A phenylalanine sits in a loop of the target, next to a leucine, its aromatic ring a landmark of the site we are looking at. The target is the POTRA domain of the cell division protein DivIB from Staphylococcus pseudintermedius, and the binder is a 92-residue minibinder. Every structure and outcome here is a computer prediction, untested at the bench.

Here is the target: SHIKSADIKGNHYVSKQDILKELDIQNHPRIYAYSSDDAETRLKQNELIDEVTIEKGLFNPIEVNVKEH

And here is the starting design, which has no well-defined placement on it: NLLTQKELKQSLIDKLTSIAKDVINDIKQDFSGPEAQKILDDLTDKVADIIATQVNSVPSVTDENVSAIINAIDKLVVKEIDDAVDEVAAIN

We begin with N71Q, in the binder's third helix, and computed binding stays about level. The longer amide only grazes the target's Asn60 and Glu63, apparently too little to matter. The starting design remains the running best.

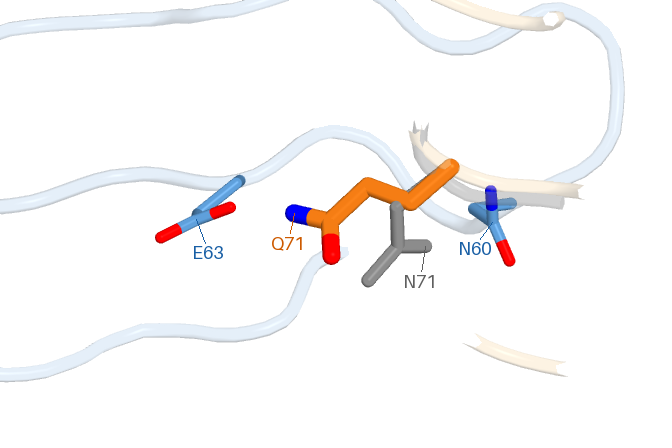
N71Q beside the target's Asn60 and Glu63, with the old side chain gray, the new one orange and target residues blue. Each close-up shows one of several predicted models, with close polar atoms joined by dashes; some don't hold up in repeat predictions, and the text doesn't count them.

Next comes I19R, in the first helix, and again there is little change. The arginine hydrogen-bonds to the backbone of the target's Leu58 and lies against Phe59, but these contacts bring no clear gain, so the isoleucine stays.

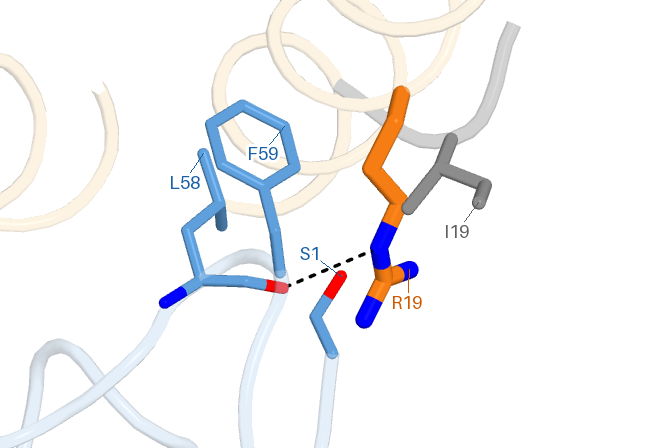
I19R near the target's Ser1, Leu58 and Phe59.

With Q29S+D30R, at the end of the first helix, computed binding goes up. The binder's Ser29 makes no lasting contact, while its Arg30 rests against the target's own Arg30 and Tyr32 and hydrogen-bonds to the tyrosine. Those contacts may outweigh the cost of bringing two positive charges together, though neither edit is tested alone. Both enter the running best.

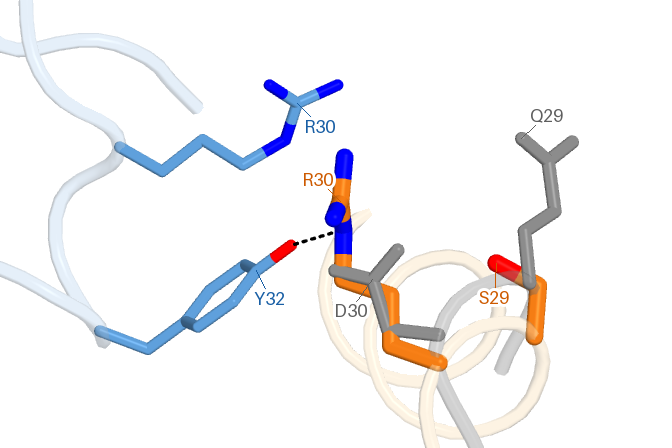
Q29S+D30R with the target's Arg30 and Tyr32.

Now take L16F+I19G+D82W. The modelled interface deteriorates sharply, leaving no reliable placement. The binder's Leu16 and Ile19 had both leaned on the target's Phe59, and Asp82, in the third helix, had formed a salt bridge with the target's Lys56. Crowding at one position, a cavity at another and a lost charge could each contribute.

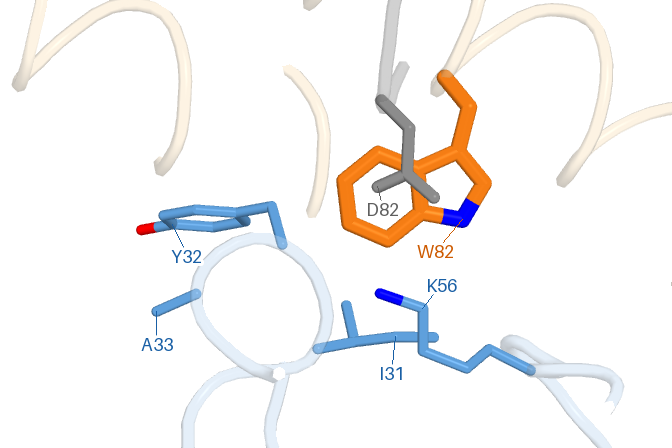
D82W among the target's Ile31, Tyr32 and Lys56.

The mutant L8K+V23A+I73T improves the modelled interface and becomes the running best. Binder position 8 has no steady contact either way, and position 73 just brushes the target's Phe59 as before. Ala23 eases away from the target's Ser1 and Leu58, while the binder's Ile19 gains contact with Leu58. Perhaps the first helix settles differently, but the contacts offer no clear explanation.

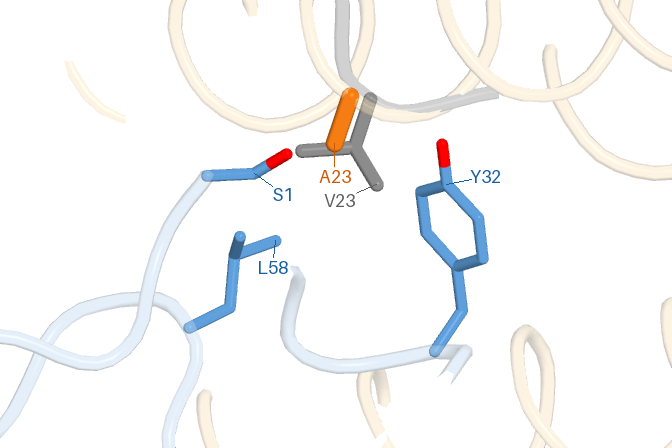
V23A near the target's Ser1, Tyr32 and Leu58.

For A23S+R30F+D74E, computed binding goes down steeply, and the binder has no dependable position. Look at what its Asp74 had been doing: nestling against the target's Gly57, Leu58 and Phe59, and hydrogen-bonding to Asn60 and to the backbone from Leu58 through Asn60. Glutamate keeps the charge but may be too long for that loop. The binder's Phe30 also cannot make the arginine's hydrogen bond, so the cause is uncertain.

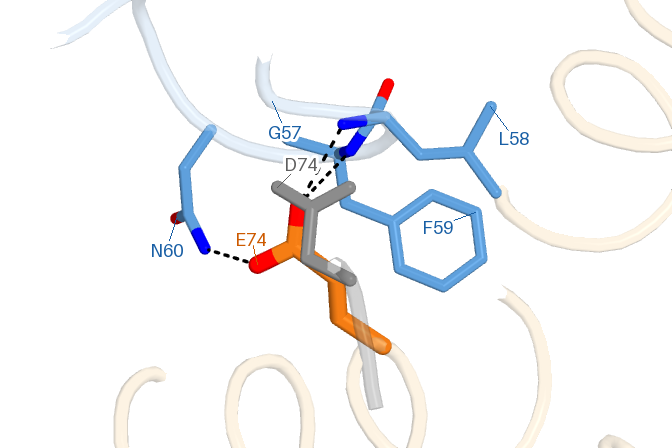
D74E at the target loop from Gly57 to Asn60.

What about I27T+R30N+V78Q? The modelled interface deteriorates badly, and no clear pose survives. The binder's Ile27 and Arg30 had touched the target's Tyr32, and its Val78 had lain along the target's Lys56, Gly57 and Leu58. Polar groups at two nonpolar contacts, together with a shorter residue 30, plausibly disturb both patches.

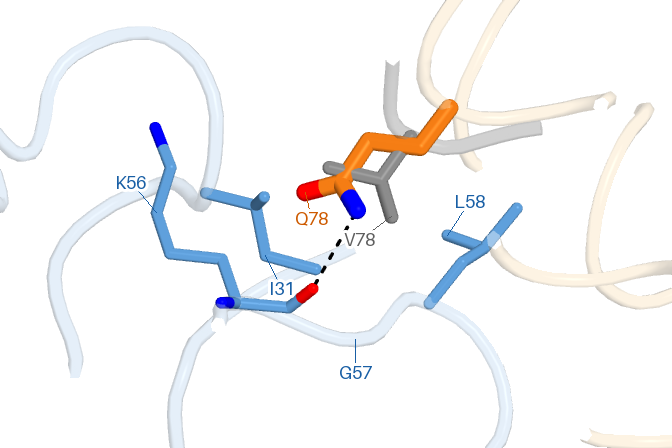
V78Q with the target's Ile31, Lys56, Gly57 and Leu58.

R30D+T73A+D74Q sends computed binding far down, with the placement again uncertain. The binder's Thr73 had only a glancing contact to lose. But the mutant gives up the arginine that reached the target's Tyr32, and replaces the loop-binding aspartate with a longer, neutral amide, probably a poorer partner for backbone NH groups.

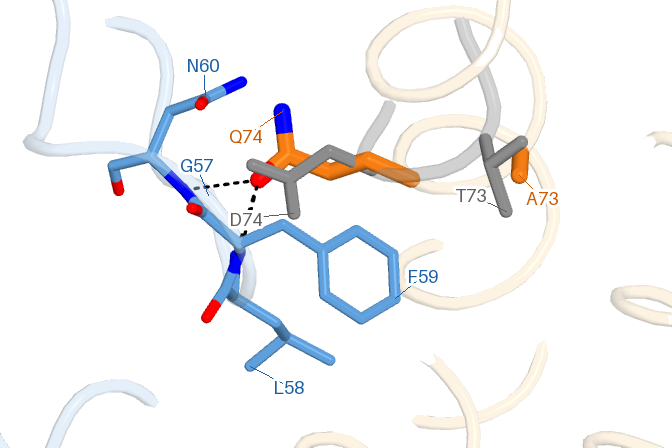
T73A+D74Q beside the target's Gly57, Leu58, Phe59 and Asn60.

Then we have I19F+K75N, and a large deterioration of the modelled interface. The binder's Ile19 had fitted against the target's Leu58 and Phe59, and its Lys75 had paired with Glu55 on a target strand. Now there is no settled pose. The ring may be too bulky there, the salt bridge may be missed, or both.

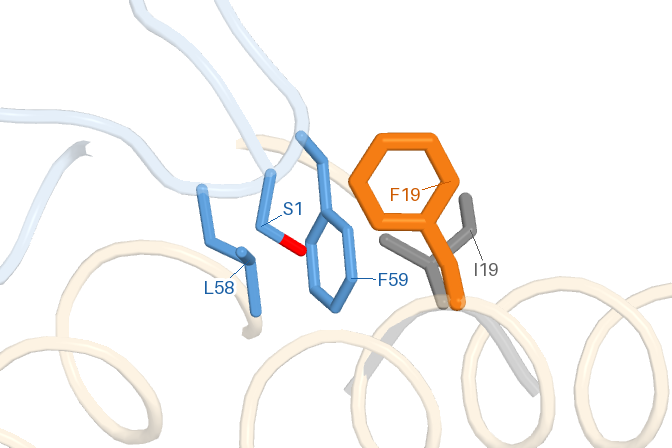
I19F near the target's Ser1, Leu58 and Phe59.

With I27A+V77L+V78I, computed binding rises, and all three edits carry forward. The binder's Ala27, small as it is, still touches the target's Tyr32. Leu77 reaches the target's Leu58 as well as Phe59, where valine met only Phe59, and Ile78 keeps its place along the target's Lys56 to Leu58. A little more hydrocarbon on the third helix seems to suit this loop.

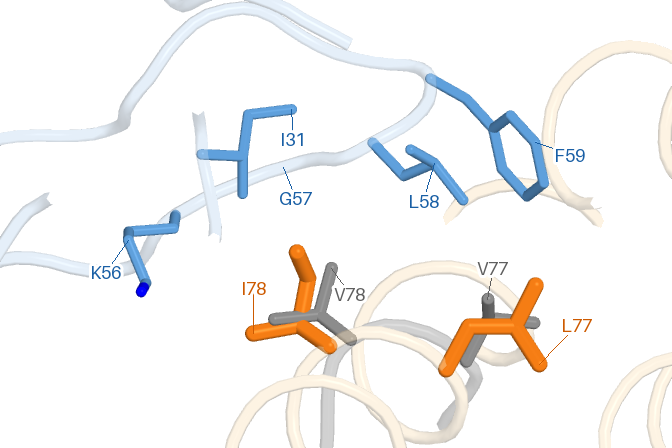
V77L+V78I with the target's Ile31 and Lys56 through Phe59.

The mutant D74N+K75Y makes computed binding drop heavily, and the binder loses its defined position. Asparagine has nearly the shape of aspartate but brings no charge to the target's loop backbone, and tyrosine cannot form the salt bridge to the target's Glu55. Charge probably matters at one or both positions.

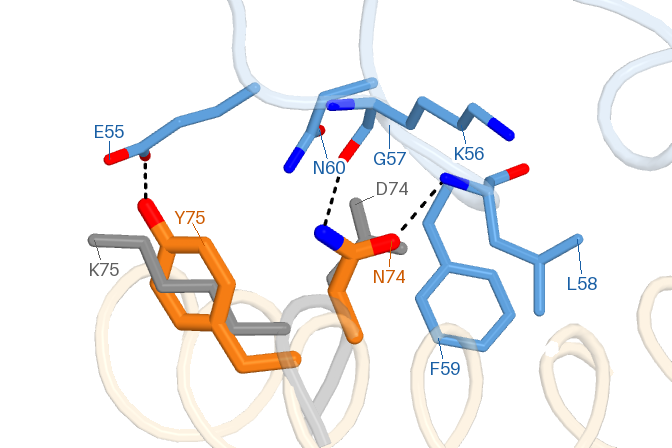
D74N+K75Y along the target's Glu55 through Asn60.

Now a single edit in the third helix, I81F: the modelled interface improves greatly. Isoleucine had scarcely reached the target's Tyr32 and Leu58, whereas the ring presses on both and on Ile31, apparently joining two hydrophobic patches. Elsewhere, the binder's Phe31 meets Tyr32, and its Ala23 backbone hydrogen-bonds to the target's Ser1. The binder's Asp26 loses a hydrogen bond to Tyr32, and the two Arg30 side chains part, which may relieve repulsion. This is the new running best.

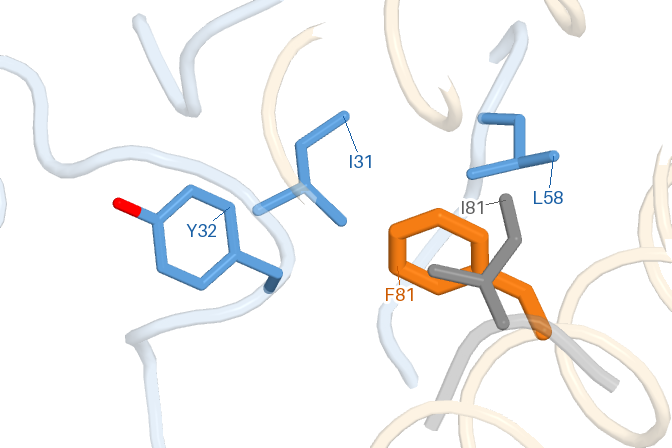
I81F among the target's Ile31, Tyr32 and Leu58.

Under D26N+L77H+D82S, computed binding goes a long way down, and no convincing pose remains. The binder's Asp26 and Asp82 had formed salt bridges with the target's Arg30 and Lys56, respectively, and both become neutral. Histidine also puts a polar ring where leucine had covered the target's Leu58 and Phe59. Any of these could be responsible.

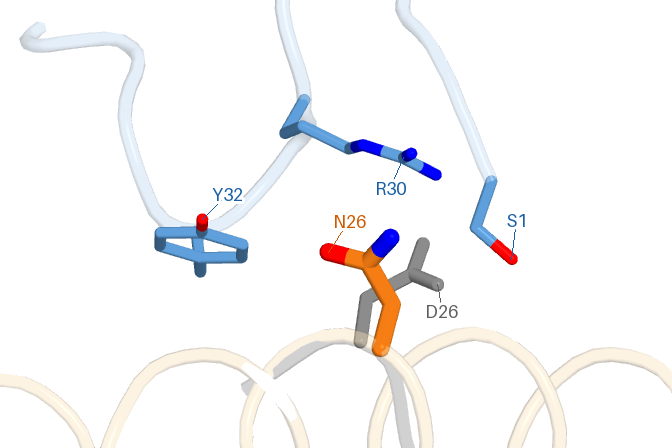
D26N, laid onto the earlier design's pose, with the target's Ser1, Arg30 and Tyr32.

Consider D26N+F31L+I78L. Here too the modelled interface deteriorates severely and the placement becomes unclear. The charge facing the target's Arg30 is again removed, the binder's loop loses the ring that touched the target's Tyr32, and residue 78 branches differently. Two poor mutants share D26N, which casts suspicion on it without isolating it.

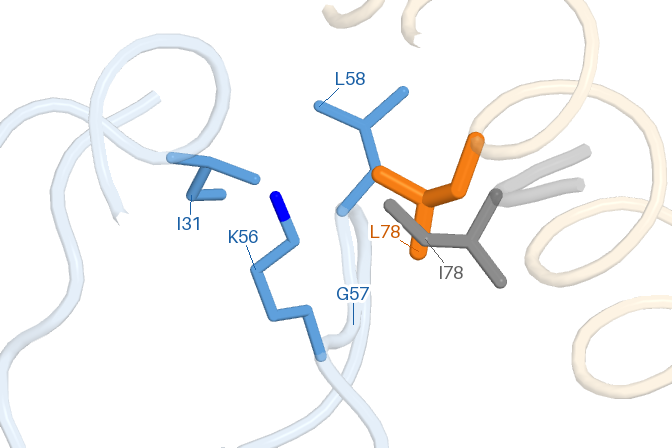
I78L near the target's Ile31, Lys56, Gly57 and Leu58.

D26Y+L77A lowers computed binding, though the binder stays docked. Its Tyr26 still lies against the target's Arg30 and Tyr32, without the salt bridge, and Ala77 hardly reaches the target's Leu58 and Phe59. Contacts shift along the first helix: Ala20 meets Phe59, Ala27 leaves Tyr32, and Asp22 takes over from Ala23 in hydrogen-bonding to the target's Ser1. The gains seem not to repay the lost charge pair and packing.

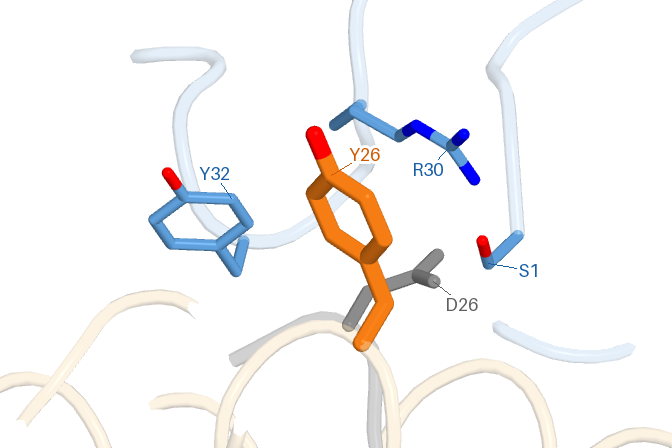
D26Y beside the target's Ser1, Arg30 and Tyr32.

With D74W+D82Y, computed binding plunges, and no trustworthy pose emerges. Tryptophan is probably too large for the place where aspartate held the target's loop backbone, and tyrosine removes the charge paired with the target's Lys56. The running best is unchanged.

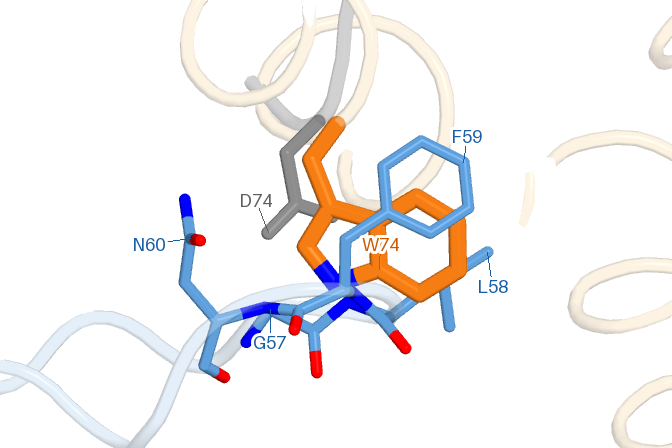
D74W, laid onto the earlier design's pose, with the target's Gly57 through Asn60.

The best design overall is therefore the one reached with I81F, carrying L8K+V23A+I27A+Q29S+D30R+I73T+V77L+V78I+I81F. Its computed binding is far above that of the start, and its interface is predicted with confidence.

Here is its sequence: NLLTQKEKKQSLIDKLTSIAKDAINDAKSRFSGPEAQKILDDLTDKVADIIATQVNSVPSVTDENVSAIINATDKLLIKEFDDAVDEVAAIN

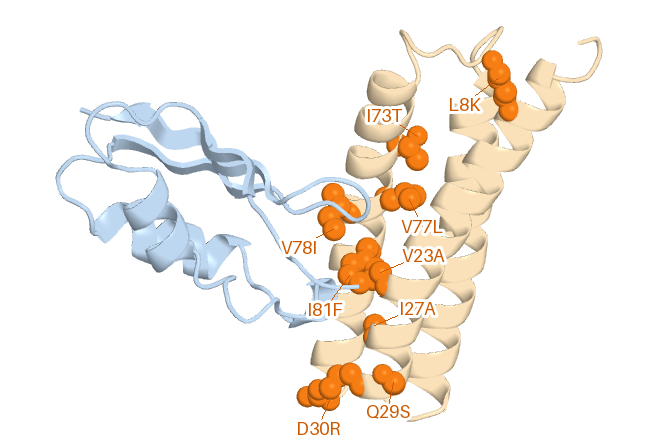
The whole final complex, with the target pale blue, the binder pale orange and side chains that differ from the start as orange spheres.

So what does this target want? The predictions favor a hydrophobic surface around its Leu58 and Phe59. The binder's Leu16, Ile19, Ile70, Thr73 and Leu77 surround the phenylalanine, while Leu77 and Ile78 cover the leucine. The clearest single lesson is an aromatic ring at binder position 81, spanning the target's Ile31, Tyr32 and Leu58. The binder's Ala27, Arg30, Phe31 and Val85 add to the packing on that tyrosine.

They also favor well-placed polar groups, although this evidence comes largely from contacts and combined edits. The binder's short, charged Asp74 holds the target's loop backbone, with Asn71 hydrogen-bonding to the target's Asn60 nearby. Salt bridges run from the binder's Asp26 to the target's Arg30, from Lys75 to Glu55 and Glu63, and from Asp82 to Lys56. The predictions argue against resizing or neutralizing Asp74, removing those charge pairs, shrinking residue 77 to alanine, or putting polar side chains at 77 and 78.